Side-chain swaps in a minibinder against spermidine synthase

The target was spermidine synthase from Micrococcales, an enzyme of polyamine biosynthesis, and the binder was a 67-residue miniprotein.

Target sequence: MDGSPQSHVQQSDPTLLVFEYVQHLALALDALPAGPLGVTHVGGAGLTLPRYVEATRPGSTQIVLEPDAELTALVRKEIPLPRRHRIRVREVDGRSGVAALAGSSADVVVTDAYADGRVPAELSSAAYVLDVARVLRNDGLALWNLADEPGMHYVSRVLATVRLSLPHVALIATHEVLKSKRFGNSVVVASRQPLPLERLRRDVARAHLPTGIREGTALERLAAGAKPFVDDAARSPVPPDAGRWRVR

Starting binder sequence: DLRIREILHVISIRIGPREFFLVRVIDDDGREITLIVDGDSGRILADGRAPVLSEQEFFAVLAEILR

A model of the two together, with the target as the first chain:
Amino acid sequence: MDGSPQSHVQQSDPTLLVFEYVQHLALALDALPAGPLGVTHVGGAGLTLPRYVEATRPGSTQIVLEPDAELTALVRKEIPLPRRHRIRVREVDGRSGVAALAGSSADVVVTDAYADGRVPAELSSAAYVLDVARVLRNDGLALWNLADEPGMHYVSRVLATVRLSLPHVALIATHEVLKSKRFGNSVVVASRQPLPLERLRRDVARAHLPTGIREGTALERLAAGAKPFVDDAARSPVPPDAGRWRVR
Amino acid sequence: DLRIREILHVISIRIGPREFFLVRVIDDDGREITLIVDGDSGRILADGRAPVLSEQEFFAVLAEILR
Repeated sequence: MDGSPQSHVQQSDPTLLVFEYVQHLALALDALPAGPLGVTHVGGAGLTLPRYVEATRPGSTQIVLEPDAELTALVRKEIPLPRRHRIRVREVDGRSGVAALAGSSADVVVTDAYADGRVPAELSSAAYVLDVARVLRNDGLALWNLADEPGMHYVSRVLATVRLSLPHVALIATHEVLKSKRFGNSVVVASRQPLPLERLRRDVARAHLPTGIREGTALERLAAGAKPFVDDAARSPVPPDAGRWRVR
Repeated sequence: DLRIREILHVISIRIGPREFFLVRVIDDDGREITLIVDGDSGRILADGRAPVLSEQEFFAVLAEILR
């Protein structure tokens, strides 16, 4: 049973973001005007970012599209959501779930989903981005957690794809990833409206870990010559030495 | 049987009353390995070659550990 309910509650701080990519997603969210947001999470089954939004933006309404009900149940059992939260977890695959949402119904759409260590192909396609753009309110923000190998060819294709429907785009990652030095995460930030670049640049510069942003001409260079995912699809690259986990 | 030459990164993850360490190491053969370690006993609960790229992946492995 519950062995330490008081220490669990008191030690749980939803603003402590352990994974680097979640910190980058939060930097993008924090650049938006204060106040509650309507947020749709495609994936994000650990619920860390939803808890962050709940804590930092009271009154936000959040939907989490996660087909794995057993994973969701584990997370909610081990890291209970606060009382009176407005986070609804729906057991539906992300592609279908976004297609079913009403137009102009979200301030933010966050795509943070992996299958077998790879971003699913359907969540980086032109058709998906068009649906994300439809679901977003006019000044809404779309975010992707992606992963790529040095050379960033997959991310370049995703950037080219995202720009077809959401022309204002930036990329946030650690300096090592941006300089193509290691396999790692990067966060795409996109909107129909100009991004809050002064705020983003400031917050990136103040980040604890060495973090950079590509925008404007630097972003255009990353996307240059890349074919968008219009008629084809690809998952993110297989990580180096990928293999099955051995549970002991 | 797992021989560790170097520890690259340690991330502490608290889930309720339990603590886990997500550890990236180099083994004696020079290969990078990710470990999930029980914070109380220090026992290795799982290992894999690829880095953990999402919170979803961590919880999926955790579900297998707790099964």

The site on the target included a loop carrying F19, a helical patch around L71 and V75, loops around Y114 and F183, and the tail from W245 to R248. All structures were computed, and each effect came from comparing modelled interfaces, not from measurement. Each variant was built on the best design so far, called the baseline, and judged against it. Swaps always refer to binder residues.

F59L was predicted to be an affinity-neutral change. In the binder's helix, F59 had rested against target G46, L71, V75 and I79, whereas leucine only grazed the patch. A smaller hydrophobic residue apparently sufficed, but the baseline stayed.

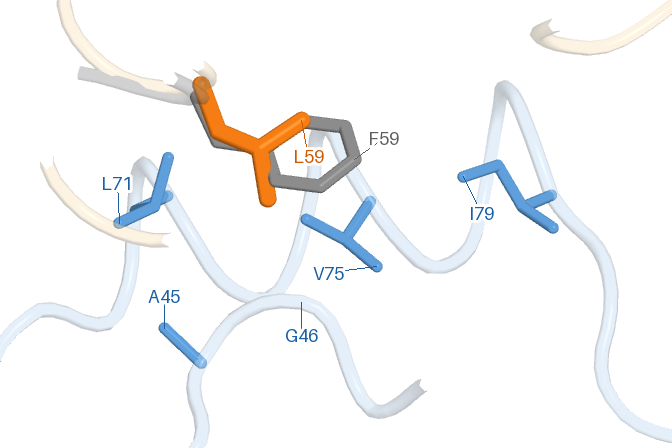
F59L beside target G46, L71, V75 and I79, with the old side chain gray, the new one orange and target residues blue. Here and below, any dashes link polar atoms that lie close in one sampled model; a bond that most other predictions lack is treated as absent in the text.

With P17N/S54I/E55H/Q56F, the predicted hold on the target loosened greatly, and the binder could not be placed reliably. Binder E55 had hydrogen-bonded to target Y21 and T48, while S54 and Q56 had met target Y114. Disrupting this polar cluster at the start of the helix may have been responsible, though no swap was isolated.

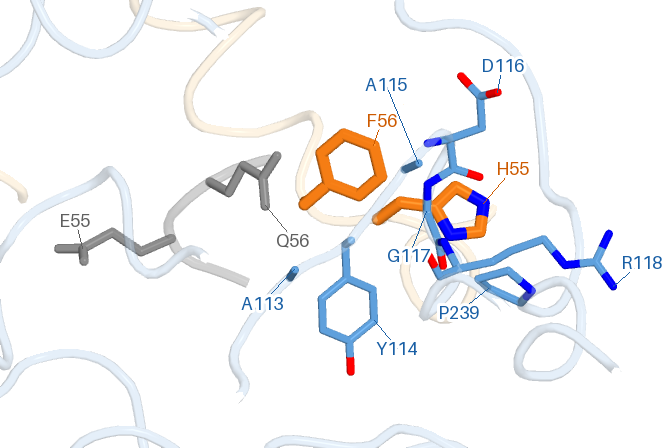
E55H and Q56F laid onto the earlier pose, near target Y114, D116 and G117.

With L45F installed, the design was expected to be an equivalent binder. This position in the fourth strand bonded to target R248 backbone to backbone, which either side chain allowed.

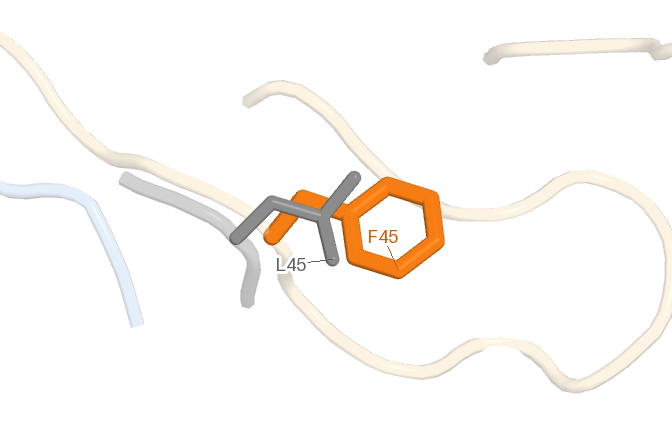
L45F, with no target residue close enough to be drawn.

It seemed from the models that R14Q bound about as strongly as the baseline. Arginine, in the first strand, had only brushed target Q11. Glutamine gained a backbone hydrogen bond with target V9, to no evident benefit.

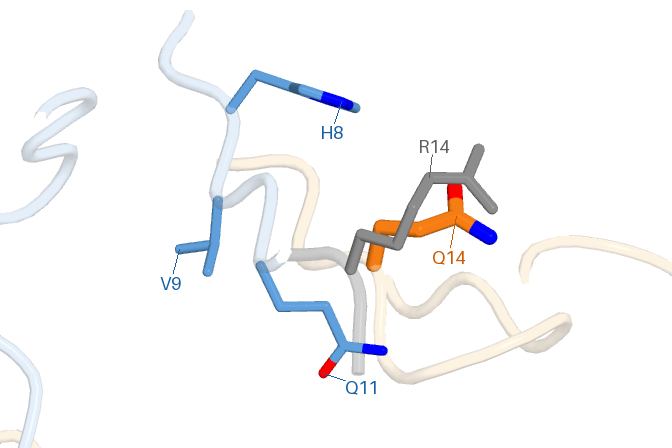
R14Q beside target H8, V9 and Q11.

R14M/A46N/E64K was dropped, as it was predicted to bind worse. Binder A46, in the fourth strand, had nestled against target W245 and V247, but asparagine made no lasting contact. The pose shifted, and binder T34 left target W245. The other swapped positions had been marginal, so a poor fit at 46 was a plausible but unproven cause.

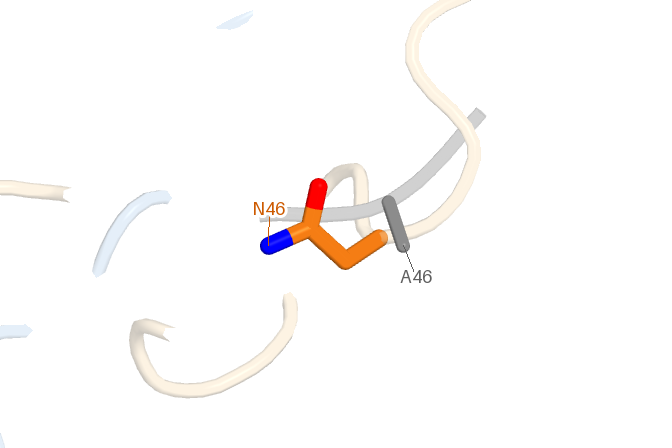
A46N, with the old binder laid onto the new pose and no target residue close enough to be drawn.

A46S was computed to be affinity-neutral. Serine traded alanine's nonpolar contacts for a hydrogen bond to the backbone of target R246, suggesting that a small residue, polar or not, could sit against the tail.

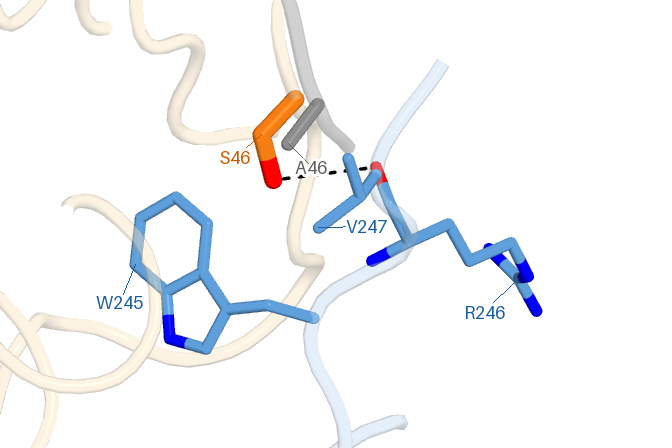
A46S beside target W245, R246 and V247.

With I15V, the predicted hold tightened, and this variant became the baseline. Both residues, in the first strand, lay against target E78 and I79, so the contacts did not explain the gain.

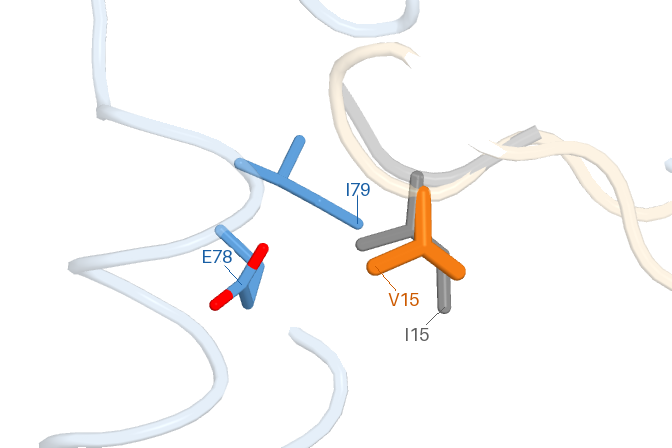
I15V beside target E78 and I79.

With G16H/R31W/V52W installed, the design was expected to be a far inferior binder. In a binder loop, G16 had shared a backbone hydrogen bond with target E78, which histidine only skimmed. Tryptophan at 52 kept valine's partners, target F19 and W245, and position 31 stayed out of contact. Loss of glycine's backbone freedom or crowding at 52 could each have contributed.

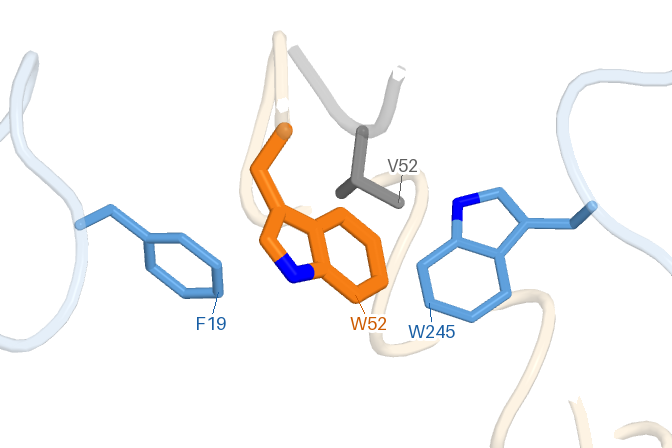
V52W beside target F19 and W245.

D1E/F58P/L66S/R67Y appeared in the models to bind far less strongly than the baseline, with no dependable placement. Binder F58 had leaned on target F19, while the other positions had little or no contact. Proline removes the aromatic ring and tends to break helices, making it the likeliest cause.

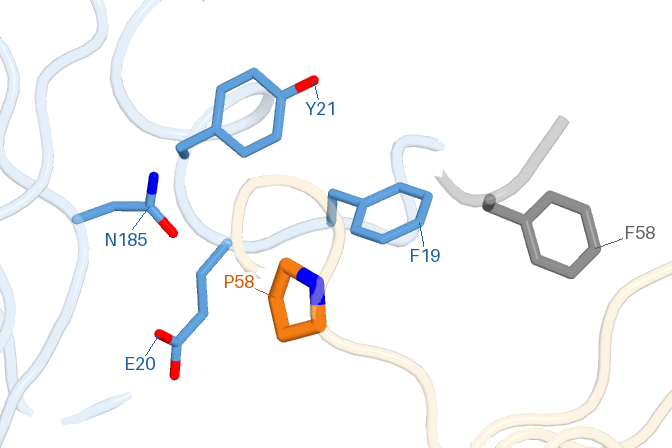
F58P laid onto the earlier pose, near target F19, E20, Y21 and N185.

F59M was set aside for weaker predicted binding. Phenylalanine had reached target G46, V75 and I79, but methionine retained only V75. Since leucine had been tolerated, the fault may have lain in methionine's flexible, unbranched shape more than in the missing ring.

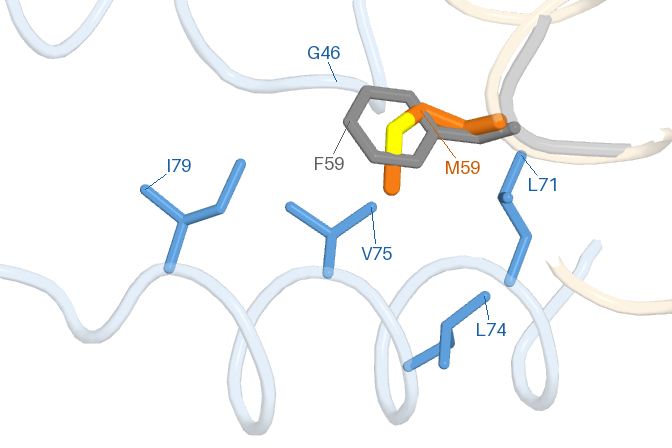
F59M beside target G46, L71, L74, V75 and I79.

P17R/S54N/Q56R was predicted to enhance affinity and became the baseline. At the start of the helix, R56 kept glutamine's contacts with target L71 and Y114 and added salt bridges to target E66 and D68. Just before it, N54 added hydrogen bonds to target N145 and N185, while binder R17 hardly reached the target. A positive charge facing acidic residues and an amide facing amides offered a reasonable explanation, although their shares could not be separated.

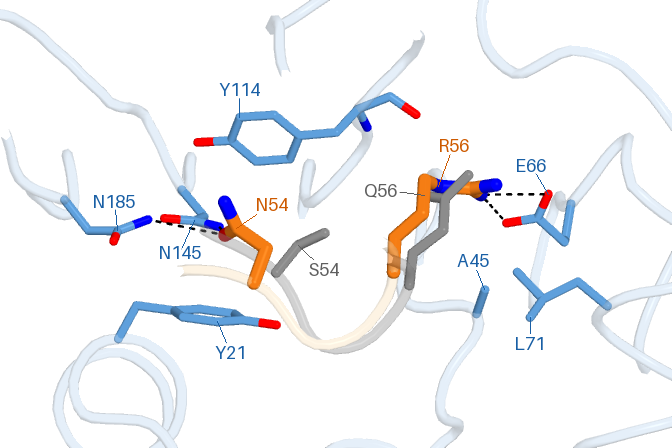
Q56R and S54N among target E66, L71, Y114, N145 and N185.

With L53V, the modelled hold loosened. In the loop before the helix, leucine had touched target F183. Valine kept this contact and added target Y114 and A147, along with backbone bonds to N145 and N185. However, binder N54 lost its bond to target N145, and binder D1 and R49 lost salt bridges to target R248 and D241. Losses elsewhere may have outweighed the local gains.

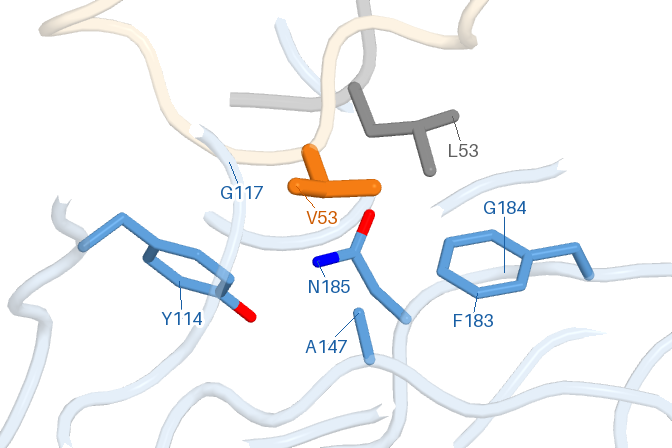
L53V beside target Y114, A147, F183 and N185.

With D47R/V52I/L53G/R56H installed, the design was predicted to be an inferior binder. Binder D47 had formed a salt bridge with target R248, where arginine now brought like charges together. Histidine at 56 lost the salt bridges to target E66 and D68, isoleucine at 52 lost target F19, and glycine at 53 lost target F183. Any of these could have mattered.

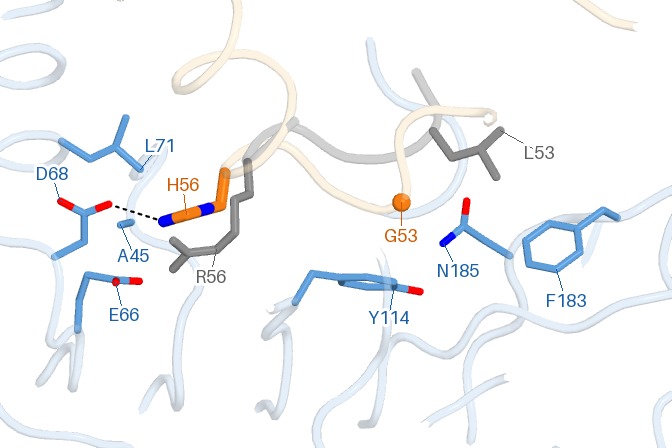
R56H and L53G near target E66, D68, Y114 and F183.

The models suggested that D47Q/R49P/L53F/F59W bound more strongly than the baseline, which it replaced. Binder W59 left target G46 but covered L71, L74, V75, E78 and I79, a largely nonpolar helical surface suited to a broad ring. Binder F53 spread along target F183, G184 and N185. Proline at 49 exchanged the salt bridge to target D241 for contact with G243 and W245, and glutamine at 47 hydrogen-bonded to target R248 in place of the former salt bridge. The pose also shifted, pairing binder R24 with target E20 and moving binder I13 and L22 off target F19. Fuller packing may have driven the gain, but it belonged to the set as a whole.

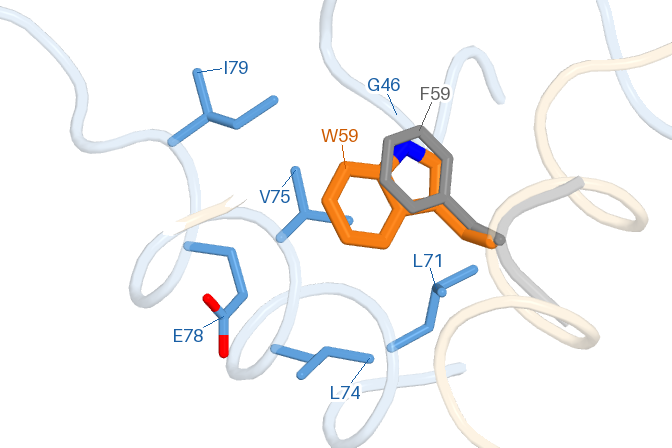
F59W beside target L71, L74, V75, E78 and I79.

G16K/P49E/P51H/F58Y was discarded, with far weaker binding predicted. Lysine at 16 touched target K77 and E78 but lacked glycine's backbone bonds to E78. Binder E49 and Y58 both lost contact with target W245, and H51 only brushed target E20, where proline had sat snugly. Replacing a glycine and two prolines may also have disturbed the loops' shape.

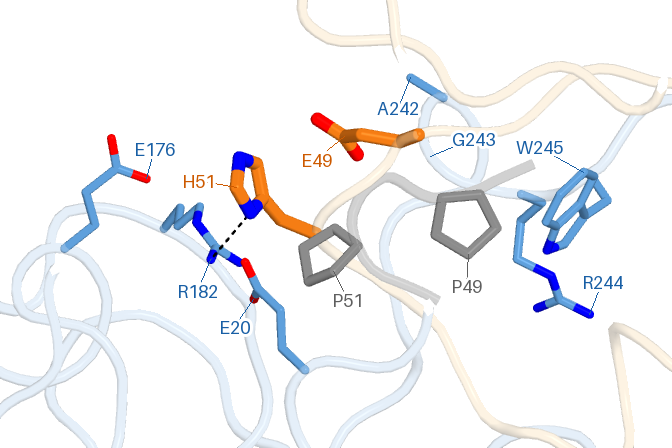
P49E and P51H near target E20, R182, G243 and W245.

H9N/L45E/P49M was predicted to be affinity-neutral, leaving the baseline in place. Binder position 9 lost target Q6, while E45 retained the backbone bond to target R248. Methionine at 49 left target W245 but reached F183, P240 and A242, so proline did not appear essential there.

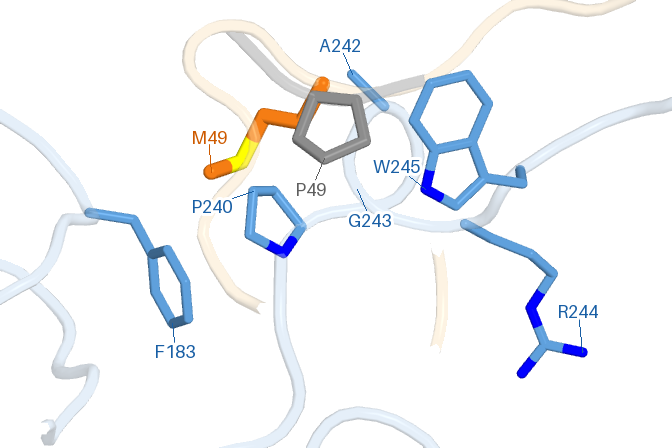
P49M beside target F183, P240, A242, G243 and W245.

With G16A/E32F/F53R, the predicted hold loosened. Alanine at 16 kept only part of glycine's hydrogen bonding to target E78. In the third strand, phenylalanine at 32 still touched target R182 but could not form glutamate's salt bridge. Arginine at 53 preserved the backbone bonds to target N145 and N185 but lost G184. These small losses may have added up.

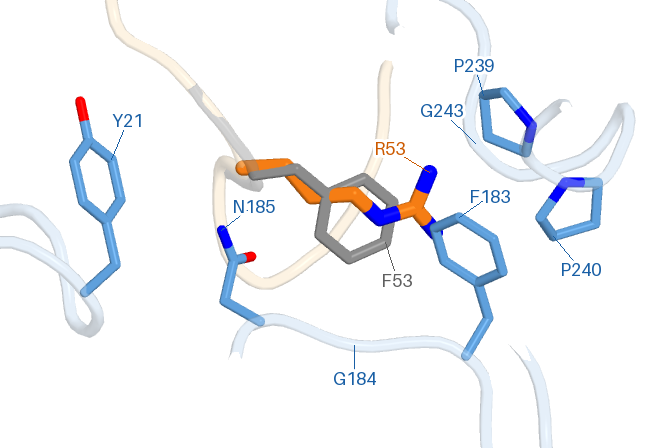
F53R beside target Y21, F183, G184 and N185.

With A50F installed, the design was expected to be an equivalent binder, and the swap was not kept. Alanine's backbone had bonded to target R182, whereas phenylalanine only grazed E20 and R182. The salt bridges from binder R24 and E32 to those residues also vanished without a clear penalty, suggesting that they were dispensable.

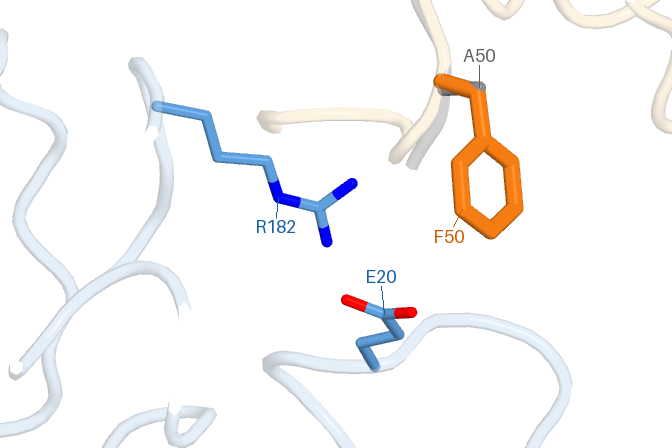
A50F beside target E20 and R182.

The best design overall carried I15V, P17R/S54N/Q56R and D47Q/R49P/L53F/F59W. It was predicted to bind far better than the starting design, and its interface was modelled with confidence.

Final binder sequence: DLRIREILHVISIRVGRREFFLVRVIDDDGREITLIVDGDSGRILAQGPAPVFNEREFWAVLAEILR

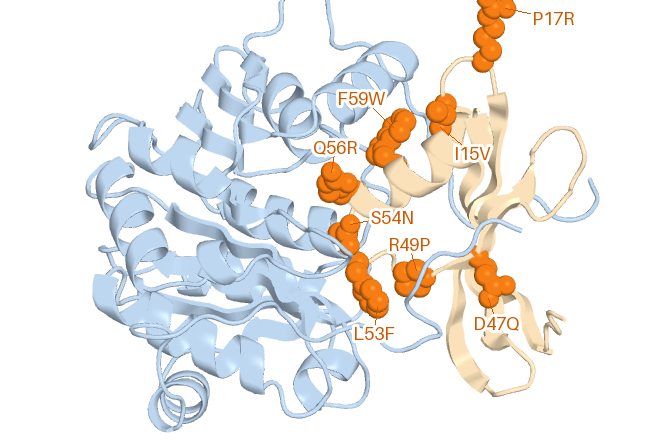
The final complex, with the target pale blue, the binder pale orange and side chains that differ from the start as orange spheres.

The predictions favored a binder with hydrophobic side chains at the core of the interface: tryptophan or phenylalanine at 59 for the target's L71–I79 patch, F58 and V52 against target F19 and W245, and phenylalanine or leucine at 53 beside target F183. Around these, the best design placed binder E55 at target Y21 and T48, R56 by the acidic target D68, and N54 against target Y114. Binder positions 45 and 47 held the target's tail through backbone bonds, with position 45 accepting varied side chains. Near target E78, valine was preferred to isoleucine at 15, and every variant that replaced binder G16 fared worse, though always alongside other swaps.

The clearest swaps to avoid, according to the models, were methionine at 59 and valine at 53. Evidence from combined swaps also argued against proline within the helix, a positive charge facing target R248, asparagine in place of a small residue at 46, and disruption of the polar cluster from 54 to 56.